Interviewer: What surface of the target does the binder cover?

Designer: A mostly helical face, with an adjoining strand, on the toxin RelG from Methanomicrobiales. The binder is a nanobody. Every structure and outcome here is a computer prediction, with no binding measurements behind it.

Interviewer: The target sequence is: MTYTVTYTARARRDLQNLPPEAARRIIRSVAGIRENPYRHVRKLAGFSRTPVYRLRVGQYRVVLTIEDERLLILVLEAGHRSSIYR

The starting nanobody is: QVQLVESVGGLVQPGDSLRLSCAASGPTFSSYDMAWFRQVPGKEREFVSHISPGGSTNYADSVEGRFTISRDSAKRTVYLQMNTLAPEDTAAYYCAAALKLDPDDPGGLLLISWGQGTLVTVSS

The predicted pose of the binder on its target:
């Protein structure tokens, strides 16, 4: 089973504002988890309705949701670990 | 940020060839997907061609077989070789820097930066 990846408007802007090497690594890393997303991410605390996950890509972090019924990975944000970690 | 400057276009006759170039500023050229778009006045900008950092290429059906995109990382330049030009190819041509969001889908480009455009006119 392979998940489809979609990027929010926020995530697209985040990628546009990153160095292109970093943005490319993030895009490739997110594509790389499509077969087994739960094996590669950590669940973030503090989200009660819809679980939110974090994928680590070097010094960068990707915040995403996973919708199993739709086989959908939705990327919400991406950025340097200092700007994403809350 | 990458800035893009297209070469001067031209006025040519049907059947002629023309090569456009696009010079990129900054050290990050080799990391971008590069593309050409064109726009006829009054119409939406349409995709012409794309080349990945690794050299993979894609073309719009209307130009495949006649146009060739290439890139030179040392010169930080992308080219569009346009052969067998027809009046329908008359347009403003724009160079673009992009990121390919889906490595498995040839159409998923996130546009980062655009050149100013250059006019190519093929006489009727």
């Amino acid at each position: 089973m392979t998940y489809t990846v979609t990027y929010t408007a926020r995530a697209r802007r985040d990628l546009q504002n990153l160095p292109p090497e970093a943005a490319r690594r993030i895009i490739r890393s997110v594509a790389g988890i499509r077969e087994n997303p739960y094996r590669h991410v950590r669940k973030l605390a503090g989200f009660s309705r819809t679980p939110v996950y974090r994928l680590r890509v070097g010094q960068y972090r990707v915040v995403l949701t996973i919708e199993d019924e739709r086989l959908l990975i939705l990327v919400l944000e991406a950025g340097h670990r200092s700007s994403i970690y809350r | 940020q990458v800035q893009l400057v297209e070469s001067v276009g031209g006025l040519v006759q049907p059947g002629d060839s023309l090569r456009l170039s696009c010079a990129a500023s900054g050290p990050t050229f080799s990391s971008y997907d590069m593309a050409w778009f064109r726009q006829v006045p009054g119409k939406e900008r349409e995709f012409v061609s794309h080349i990945s950092p690794g050299g993979s290429t894609n073309y719009a059906d209307s130009v495949e077989g006649r146009f060739t995109i290439s890139r030179d990382s040392a010169k930080r330049t992308v080219y569009l070789q346009m052969n067998t030009l027809a009046p329908e190819d008359t347009a403003a041509y724009y160079c673009a820097a992009a990121l390919k969001l889906d490595p498995d889908d040839p159409g998923g480009l996130l546009l980062i930066s655009w050149g100013q455009g250059t006019l190519v006119t093929v006489s009727s």

How do they meet?

Designer: Numbering each chain sequentially, the binder's CDR1 loop rests on target Pro20 and Glu21, and CDR2 on Arg24. CDR3 reaches target Tyr7, Arg12, Gln16, Ile27, Ala31 and Arg34. Every mutation is in the binder, and each round is compared with the current lead, the best design so far.

Interviewer: Leu111 in CDR3 makes a backbone hydrogen bond to target Gln16. In your view, is L111T a gain or a loss for binding?

Designer: Seemingly a loss, going by the prediction. Thr111 keeps that bond, and binder Leu101 even picks up target Arg12, so the contacts don't explain the decline.

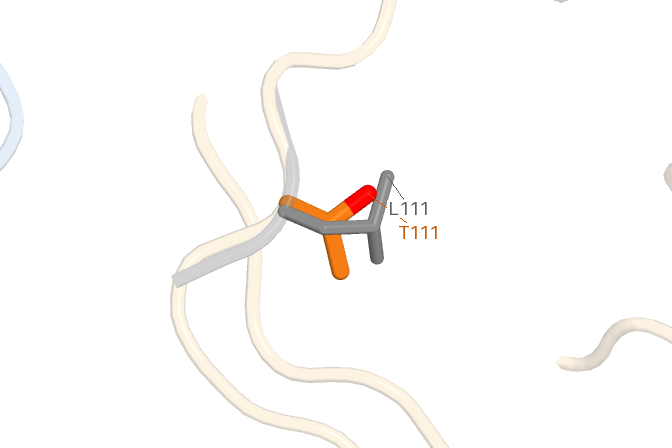
L111T, with the old side chain gray and the new one orange; target residues, blue in these close-ups, are too distant to appear here. These views use one predicted model apiece and draw its polar contacts as dashes; the text goes by what most predictions agree on, which may be fewer bonds.

Interviewer: Next come L99F and D104E in CDR3. Leu99 only grazes target Leu15, Pro20, Ala23, Arg24 and Ile27, while Asp104 forms a salt bridge with Arg34. True or false: the pair would favor binding.

Designer: True, as modelled, and this becomes the current lead. Phe99 settles against target Pro20, Ala23 and Ile27, while Glu104 only brushes Arg34. Binder Leu101 gains target Arg12 and Leu110 gains Leu15, though Ser31 loses Glu21. The larger ring plausibly fills a nonpolar gap, but neither mutation is tested alone.

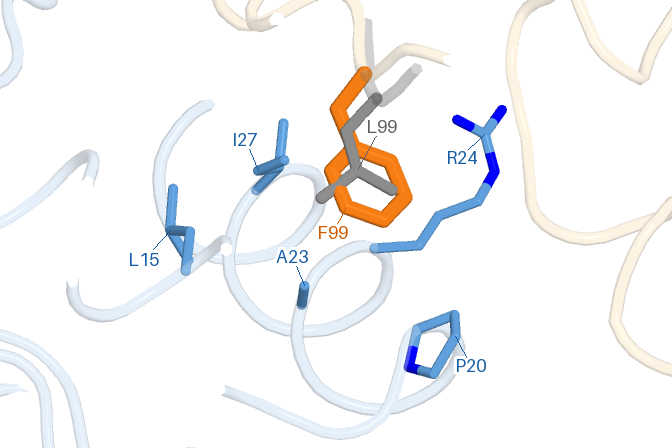
L99F beside target Leu15, Pro20, Ala23, Arg24 and Ile27.

Interviewer: Ser31 in CDR1 rests on target Pro20, and Asp102 in CDR3 now pairs with Arg34. Would S31Q with D102F disrupt binding?

Designer: Yes, predicted binding is weaker. Gln31 reaches target Pro20, Glu21 and Arg24, and Phe102 lies against Val5 and Thr6. Losing the salt bridge may outweigh the added packing, though either mutation could be responsible.

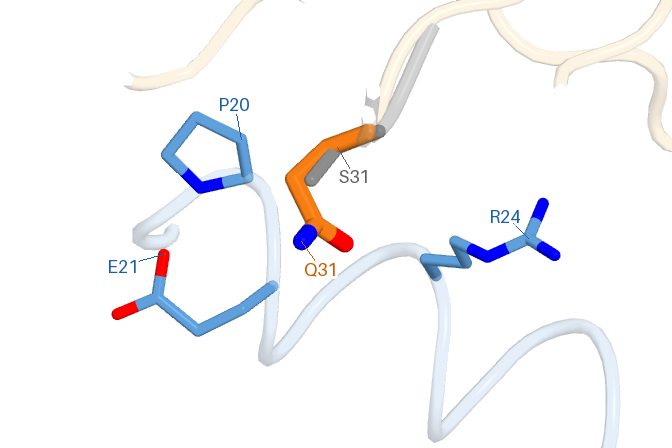
S31Q with target Pro20, Glu21 and Arg24.

Interviewer: Leu110 in CDR3 nestles against target Arg12, Leu15 and Gln16. What's the likely effect of L110F?

Designer: Likely a large loss in computed binding. Phe110 retains only Arg12, and the binder's neighboring Leu111 loses its backbone bond to target Gln16. The ring is probably too bulky here and displaces the loop.

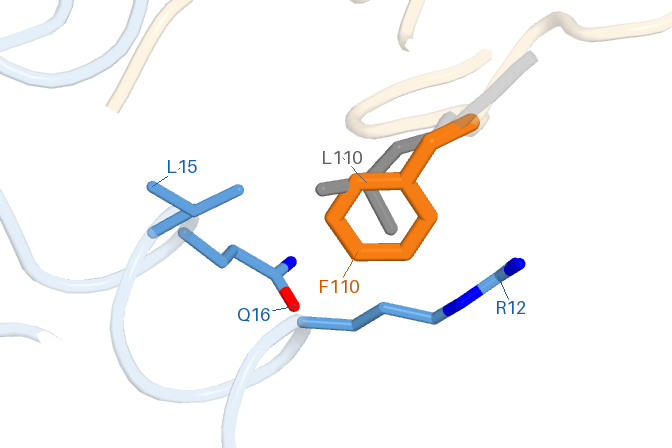
L110F near target Arg12, Leu15 and Gln16.

Interviewer: Lys100 in CDR3 just skims target Ile27, and Leu110 has those same contacts. Does K100N with L110E leave binding intact?

Designer: No, it is predicted to impair binding severely, and no reliable bound arrangement emerges. Glutamate might seem a good partner for target Arg12, but it would also put a charge beside nonpolar Leu15. That is a possible cause, inseparable here from K100N.

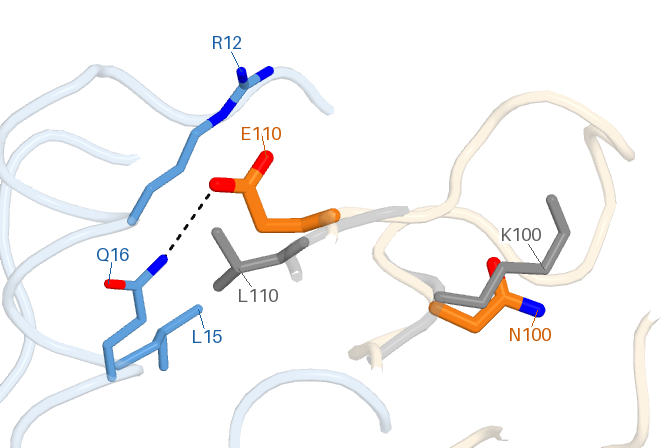
L110E and K100N, with target Arg12, Leu15 and Gln16.

Interviewer: Thr28 in CDR1 leans on target Pro20. Would you call T28W a gain or a loss?

Designer: Seemingly a loss in the model. Trp28 touches both Pro20 and Glu21 of the target, so it covers more surface to no benefit. The contacts offer no clear reason.

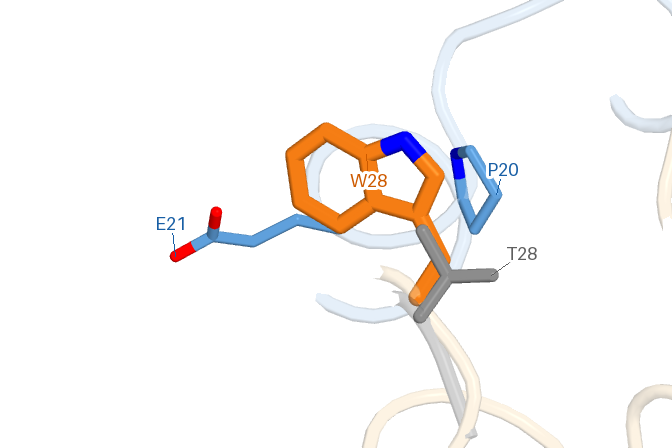
T28W alongside target Pro20 and Glu21.

Interviewer: Now A98L, L101I, P103S and I112D, all in CDR3. Ala98 has no stable contact, Leu101 sits against target Tyr7, Arg12 and Ile27, Pro103 grazes Arg34, and Ile112 meets Gln16. True or false: these would favor binding.

Designer: False; they are expected to disfavor it strongly, and the nanobody has no dependable placement. Reshaping a packed leucine, freeing a proline-constrained backbone and charging a nonpolar contact could each do harm.

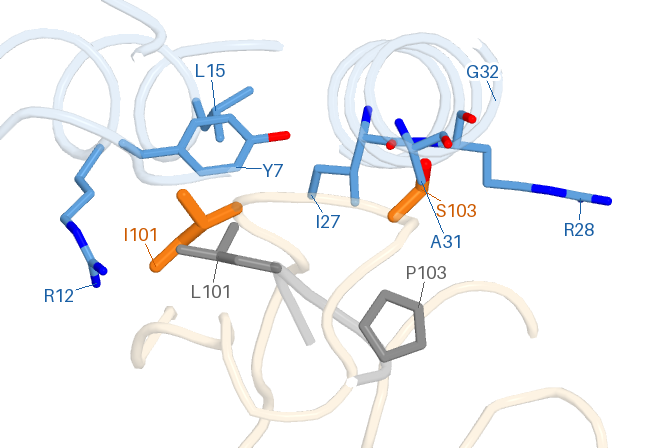
L101I and P103S overlaid on the earlier pose, near target Tyr7, Arg12, Ile27 and Ala31.

Interviewer: Binder Leu101 contacts target Tyr7, Arg12 and Ile27, and Leu110 contacts Arg12, Leu15 and Gln16. Would L101F with L110I disrupt binding?

Designer: Yes, badly, according to the prediction, which leaves the complex uncertain. Both replacements are hydrophobic, so shape may be the issue: phenylalanine is larger than leucine, and isoleucine branches closer to the backbone.

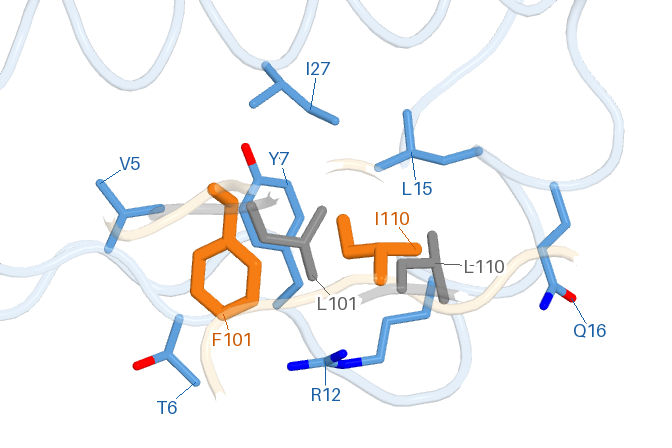
L101F and L110I among target Tyr7, Arg12, Leu15, Gln16 and Ile27.

Interviewer: What's the likely effect of pairing L101F with S31R? Binder Ser31 touches target Pro20, and Leu101 still meets Tyr7, Arg12 and Ile27.

Designer: Likely a steep loss in predicted binding, with no trustworthy docking. Phe101 recurs, which casts suspicion on it, but Arg31 could also be repelled by the target's nearby Arg24.

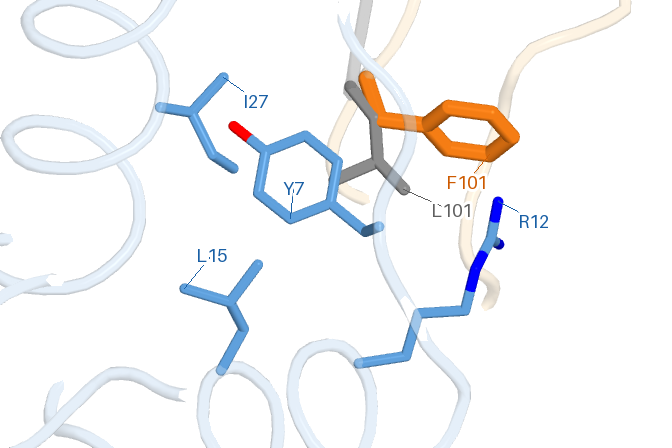
L101F placed on the earlier pose, with target Tyr7, Arg12, Leu15 and Ile27.

Interviewer: Take T28A, P53H, L101F and L110V. Thr28 rests on target Pro20 and CDR2's Pro53 on Arg24, while the leucines cover the patch around Arg12. Does this set leave binding intact?

Designer: No, modelled binding is far poorer, and the binder's position is unresolved. Altering both leucines may again spoil the fit, although the other mutations cannot be cleared.

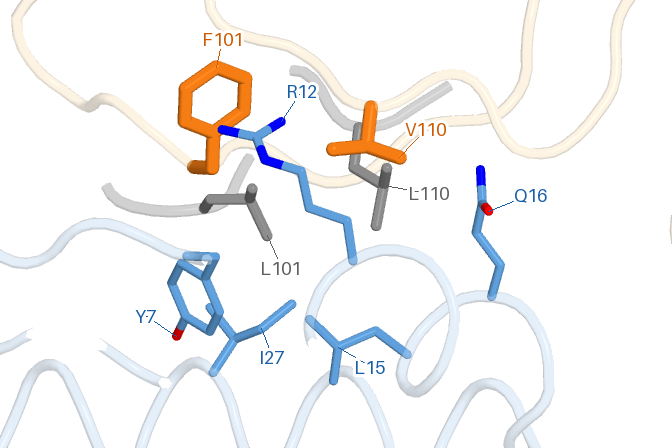
L101F and L110V superimposed on the earlier pose, beside target Tyr7, Arg12, Leu15, Gln16 and Ile27.

Interviewer: How about S31H, F99I, D102Y and L110Q? Ser31 touches target Pro20; Phe99 covers Pro20, Ala23 and Ile27; Asp102 pairs with Arg34; and Leu110 meets Arg12, Leu15 and Gln16. Gain or loss?

Designer: Seemingly a heavy loss, with no convincing complex predicted. The set removes an aromatic ring and an acid and makes a nonpolar contact polar, so several causes are plausible.

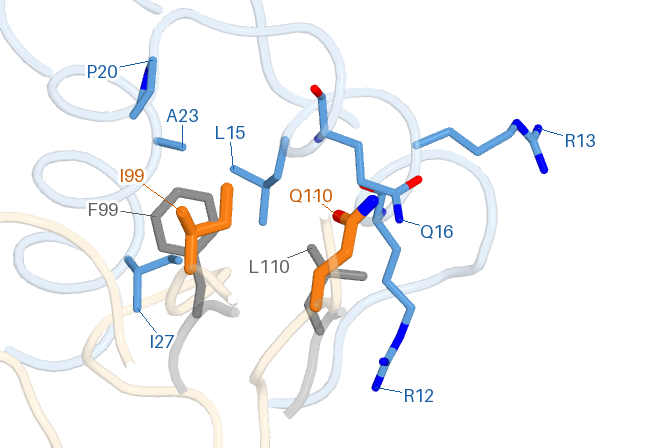
L110Q and F99I set on the earlier pose, near target Arg12, Leu15, Gln16, Pro20, Ala23 and Ile27.

Interviewer: Asp33 in CDR1 makes only glancing contact with target Arg24. True or false: D33E would favor binding.

Designer: False; the model strongly disfavors it. Glu33 finds no consistent partner. Binder Ser31 gains a hydrogen bond to target Arg24 and Phe99 packs there too, but binder Thr28, Ser31 and Tyr32 all lose their packing on target Pro20. The charge is unchanged, so the extra length may be shifting CDR1.

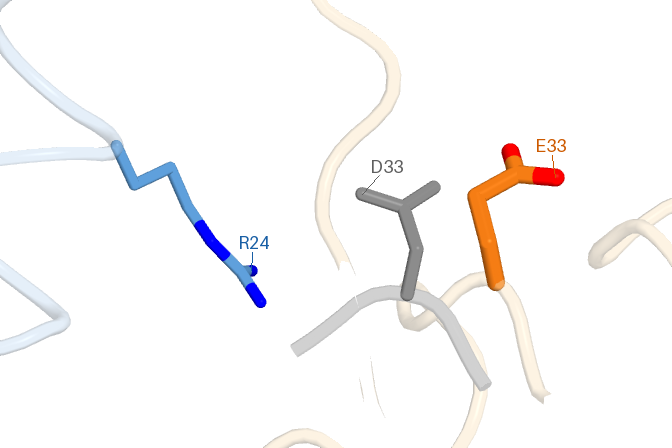
D33E and target Arg24.

Interviewer: Binder Ser31 rests on target Pro20. Would S31V disrupt binding?

Designer: No, it enhances predicted binding and joins the current lead. Val31 packs against target Pro20, Glu21 and Arg24, and binder Phe99 also gains Arg24. A compact nonpolar group probably suits the proline ring and the carbon stems of those charged residues. Gln31 reaches the same residues, but it is longer, polar and accompanied by D102F.

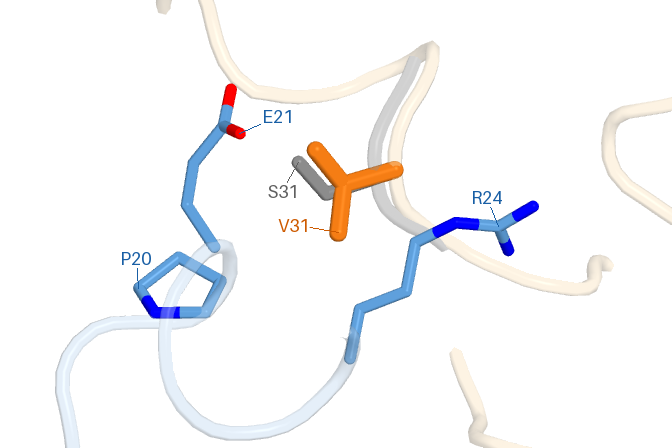
S31V next to target Pro20, Glu21 and Arg24.

Interviewer: Binder Thr28 and Tyr32 lie on target Pro20, Pro53 lies on Arg24, and Leu111 bonds through its backbone to Gln16. What's the likely effect of T28N, Y32G, P53N and L111I?

Designer: Likely a major loss, and the prediction settles on no credible arrangement. Glycine removes a ring from Pro20 and may loosen CDR1, but with every loop altered, the cause stays open.

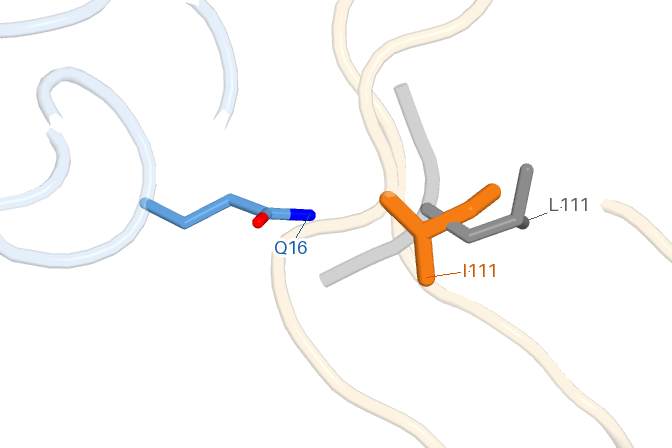
L111I near target Gln16.

Interviewer: Does Y32H alone leave binding intact, given that binder Tyr32 packs against target Pro20?

Designer: No, it impairs computed binding. His32 hardly reaches Pro20. Aromatic rings often stack well on proline, and the smaller, more polar histidine apparently covers it less effectively.

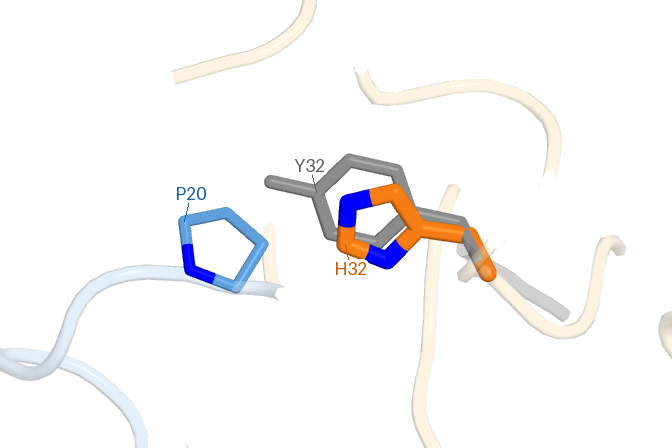
Y32H beside target Pro20.

Interviewer: Consider V31R, F99R, L101I and L111I. Val31 and Phe99 cover the target from Pro20 to Ile27, Leu101 meets Tyr7, Arg12 and Ile27, and Leu111 bonds to Gln16. Do you expect a gain or a loss?

Designer: Seemingly a large loss, without a well-defined predicted complex. The new arginines would replace nonpolar packing with positive charge near target Arg24. That is a reasonable suspect, though the isoleucines may contribute.

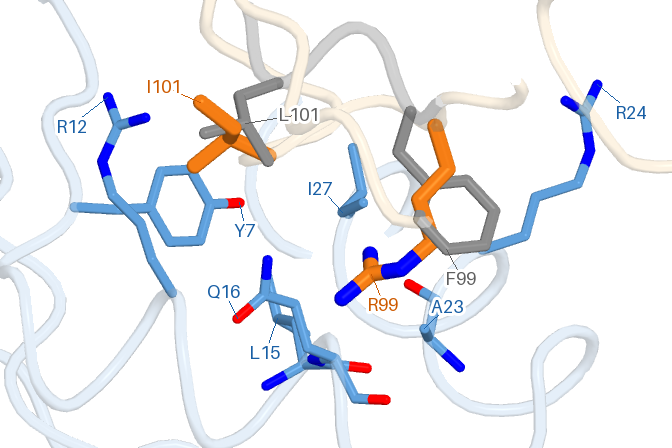
F99R and L101I overlaid on the earlier pose, with target Tyr7, Arg12, Ala23, Arg24 and Ile27.

Interviewer: Now P53Y, A98L, K100T and G108D. Pro53 rests on target Arg24, Lys100 skims Ile27, and neither Ala98 nor Gly108 has a lasting contact. True or false: these would favor binding.

Designer: True, by the prediction, so they enter the current lead. Tyr53 packs along target Arg24 and Arg28 and hydrogen-bonds to Arg28, while Asp108 forms a salt bridge with Arg12. Leu98 grazes Arg24, and Thr100 grazes Arg24 and Ile27. Binder Asp33 gains a salt bridge to target Arg24, though Phe99 loses Pro20. Better pairing with the arginines probably helps, but no single mutation can take the credit.

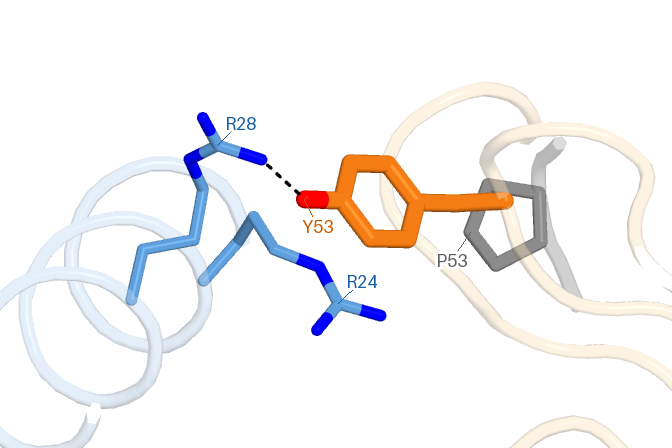
P53Y with target Arg24 and Arg28.

Interviewer: Which design comes out best overall?

Designer: That one, with a confidently modelled interface and far better predicted binding than the start. It carries S31V, P53Y, A98L, L99F, K100T, D104E and G108D, and reads: QVQLVESVGGLVQPGDSLRLSCAASGPTFSVYDMAWFRQVPGKEREFVSHISYGGSTNYADSVEGRFTISRDSAKRTVYLQMNTLAPEDTAAYYCAALFTLDPEDPGDLLLISWGQGTLVTVSS

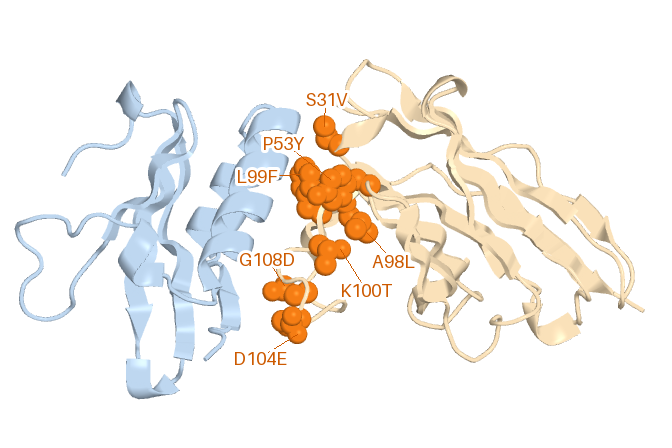
The final complex, with the target pale blue, the binder pale orange and side chains that differ from the start as orange spheres.

Interviewer: So what does this target want from a binder?

Designer: The predictions favor a closely fitted nonpolar center with acids around it. In the binder, Phe99 covers target Ala23, Arg24 and Ile27, Leu101 covers Tyr7, Arg12 and Ile27, and Leu110 covers Arg12, Leu15 and Gln16. Binder Leu111 and Ile112 hold target Gln16, while Thr28, a compact Val31 and an aromatic Tyr32 surround target Pro20.

The target's arginines appear to suit acids and tyrosine. In the final model, binder Asp33 pairs with target Arg24, Asp108 with Arg12 and Glu104 with Arg34, while Tyr53 lies along Arg24 and Arg28.

The predictions argue most directly against phenylalanine at binder position 110, a longer acid at 33, tryptophan at 28, histidine at 32 and threonine at 111. Replacing Leu101, removing Asp102's charge or adding arginine near target Arg24 also looks unfavorable, though only in combined mutations. On this surface, shape and charge seem to matter more than simply touching more of the target.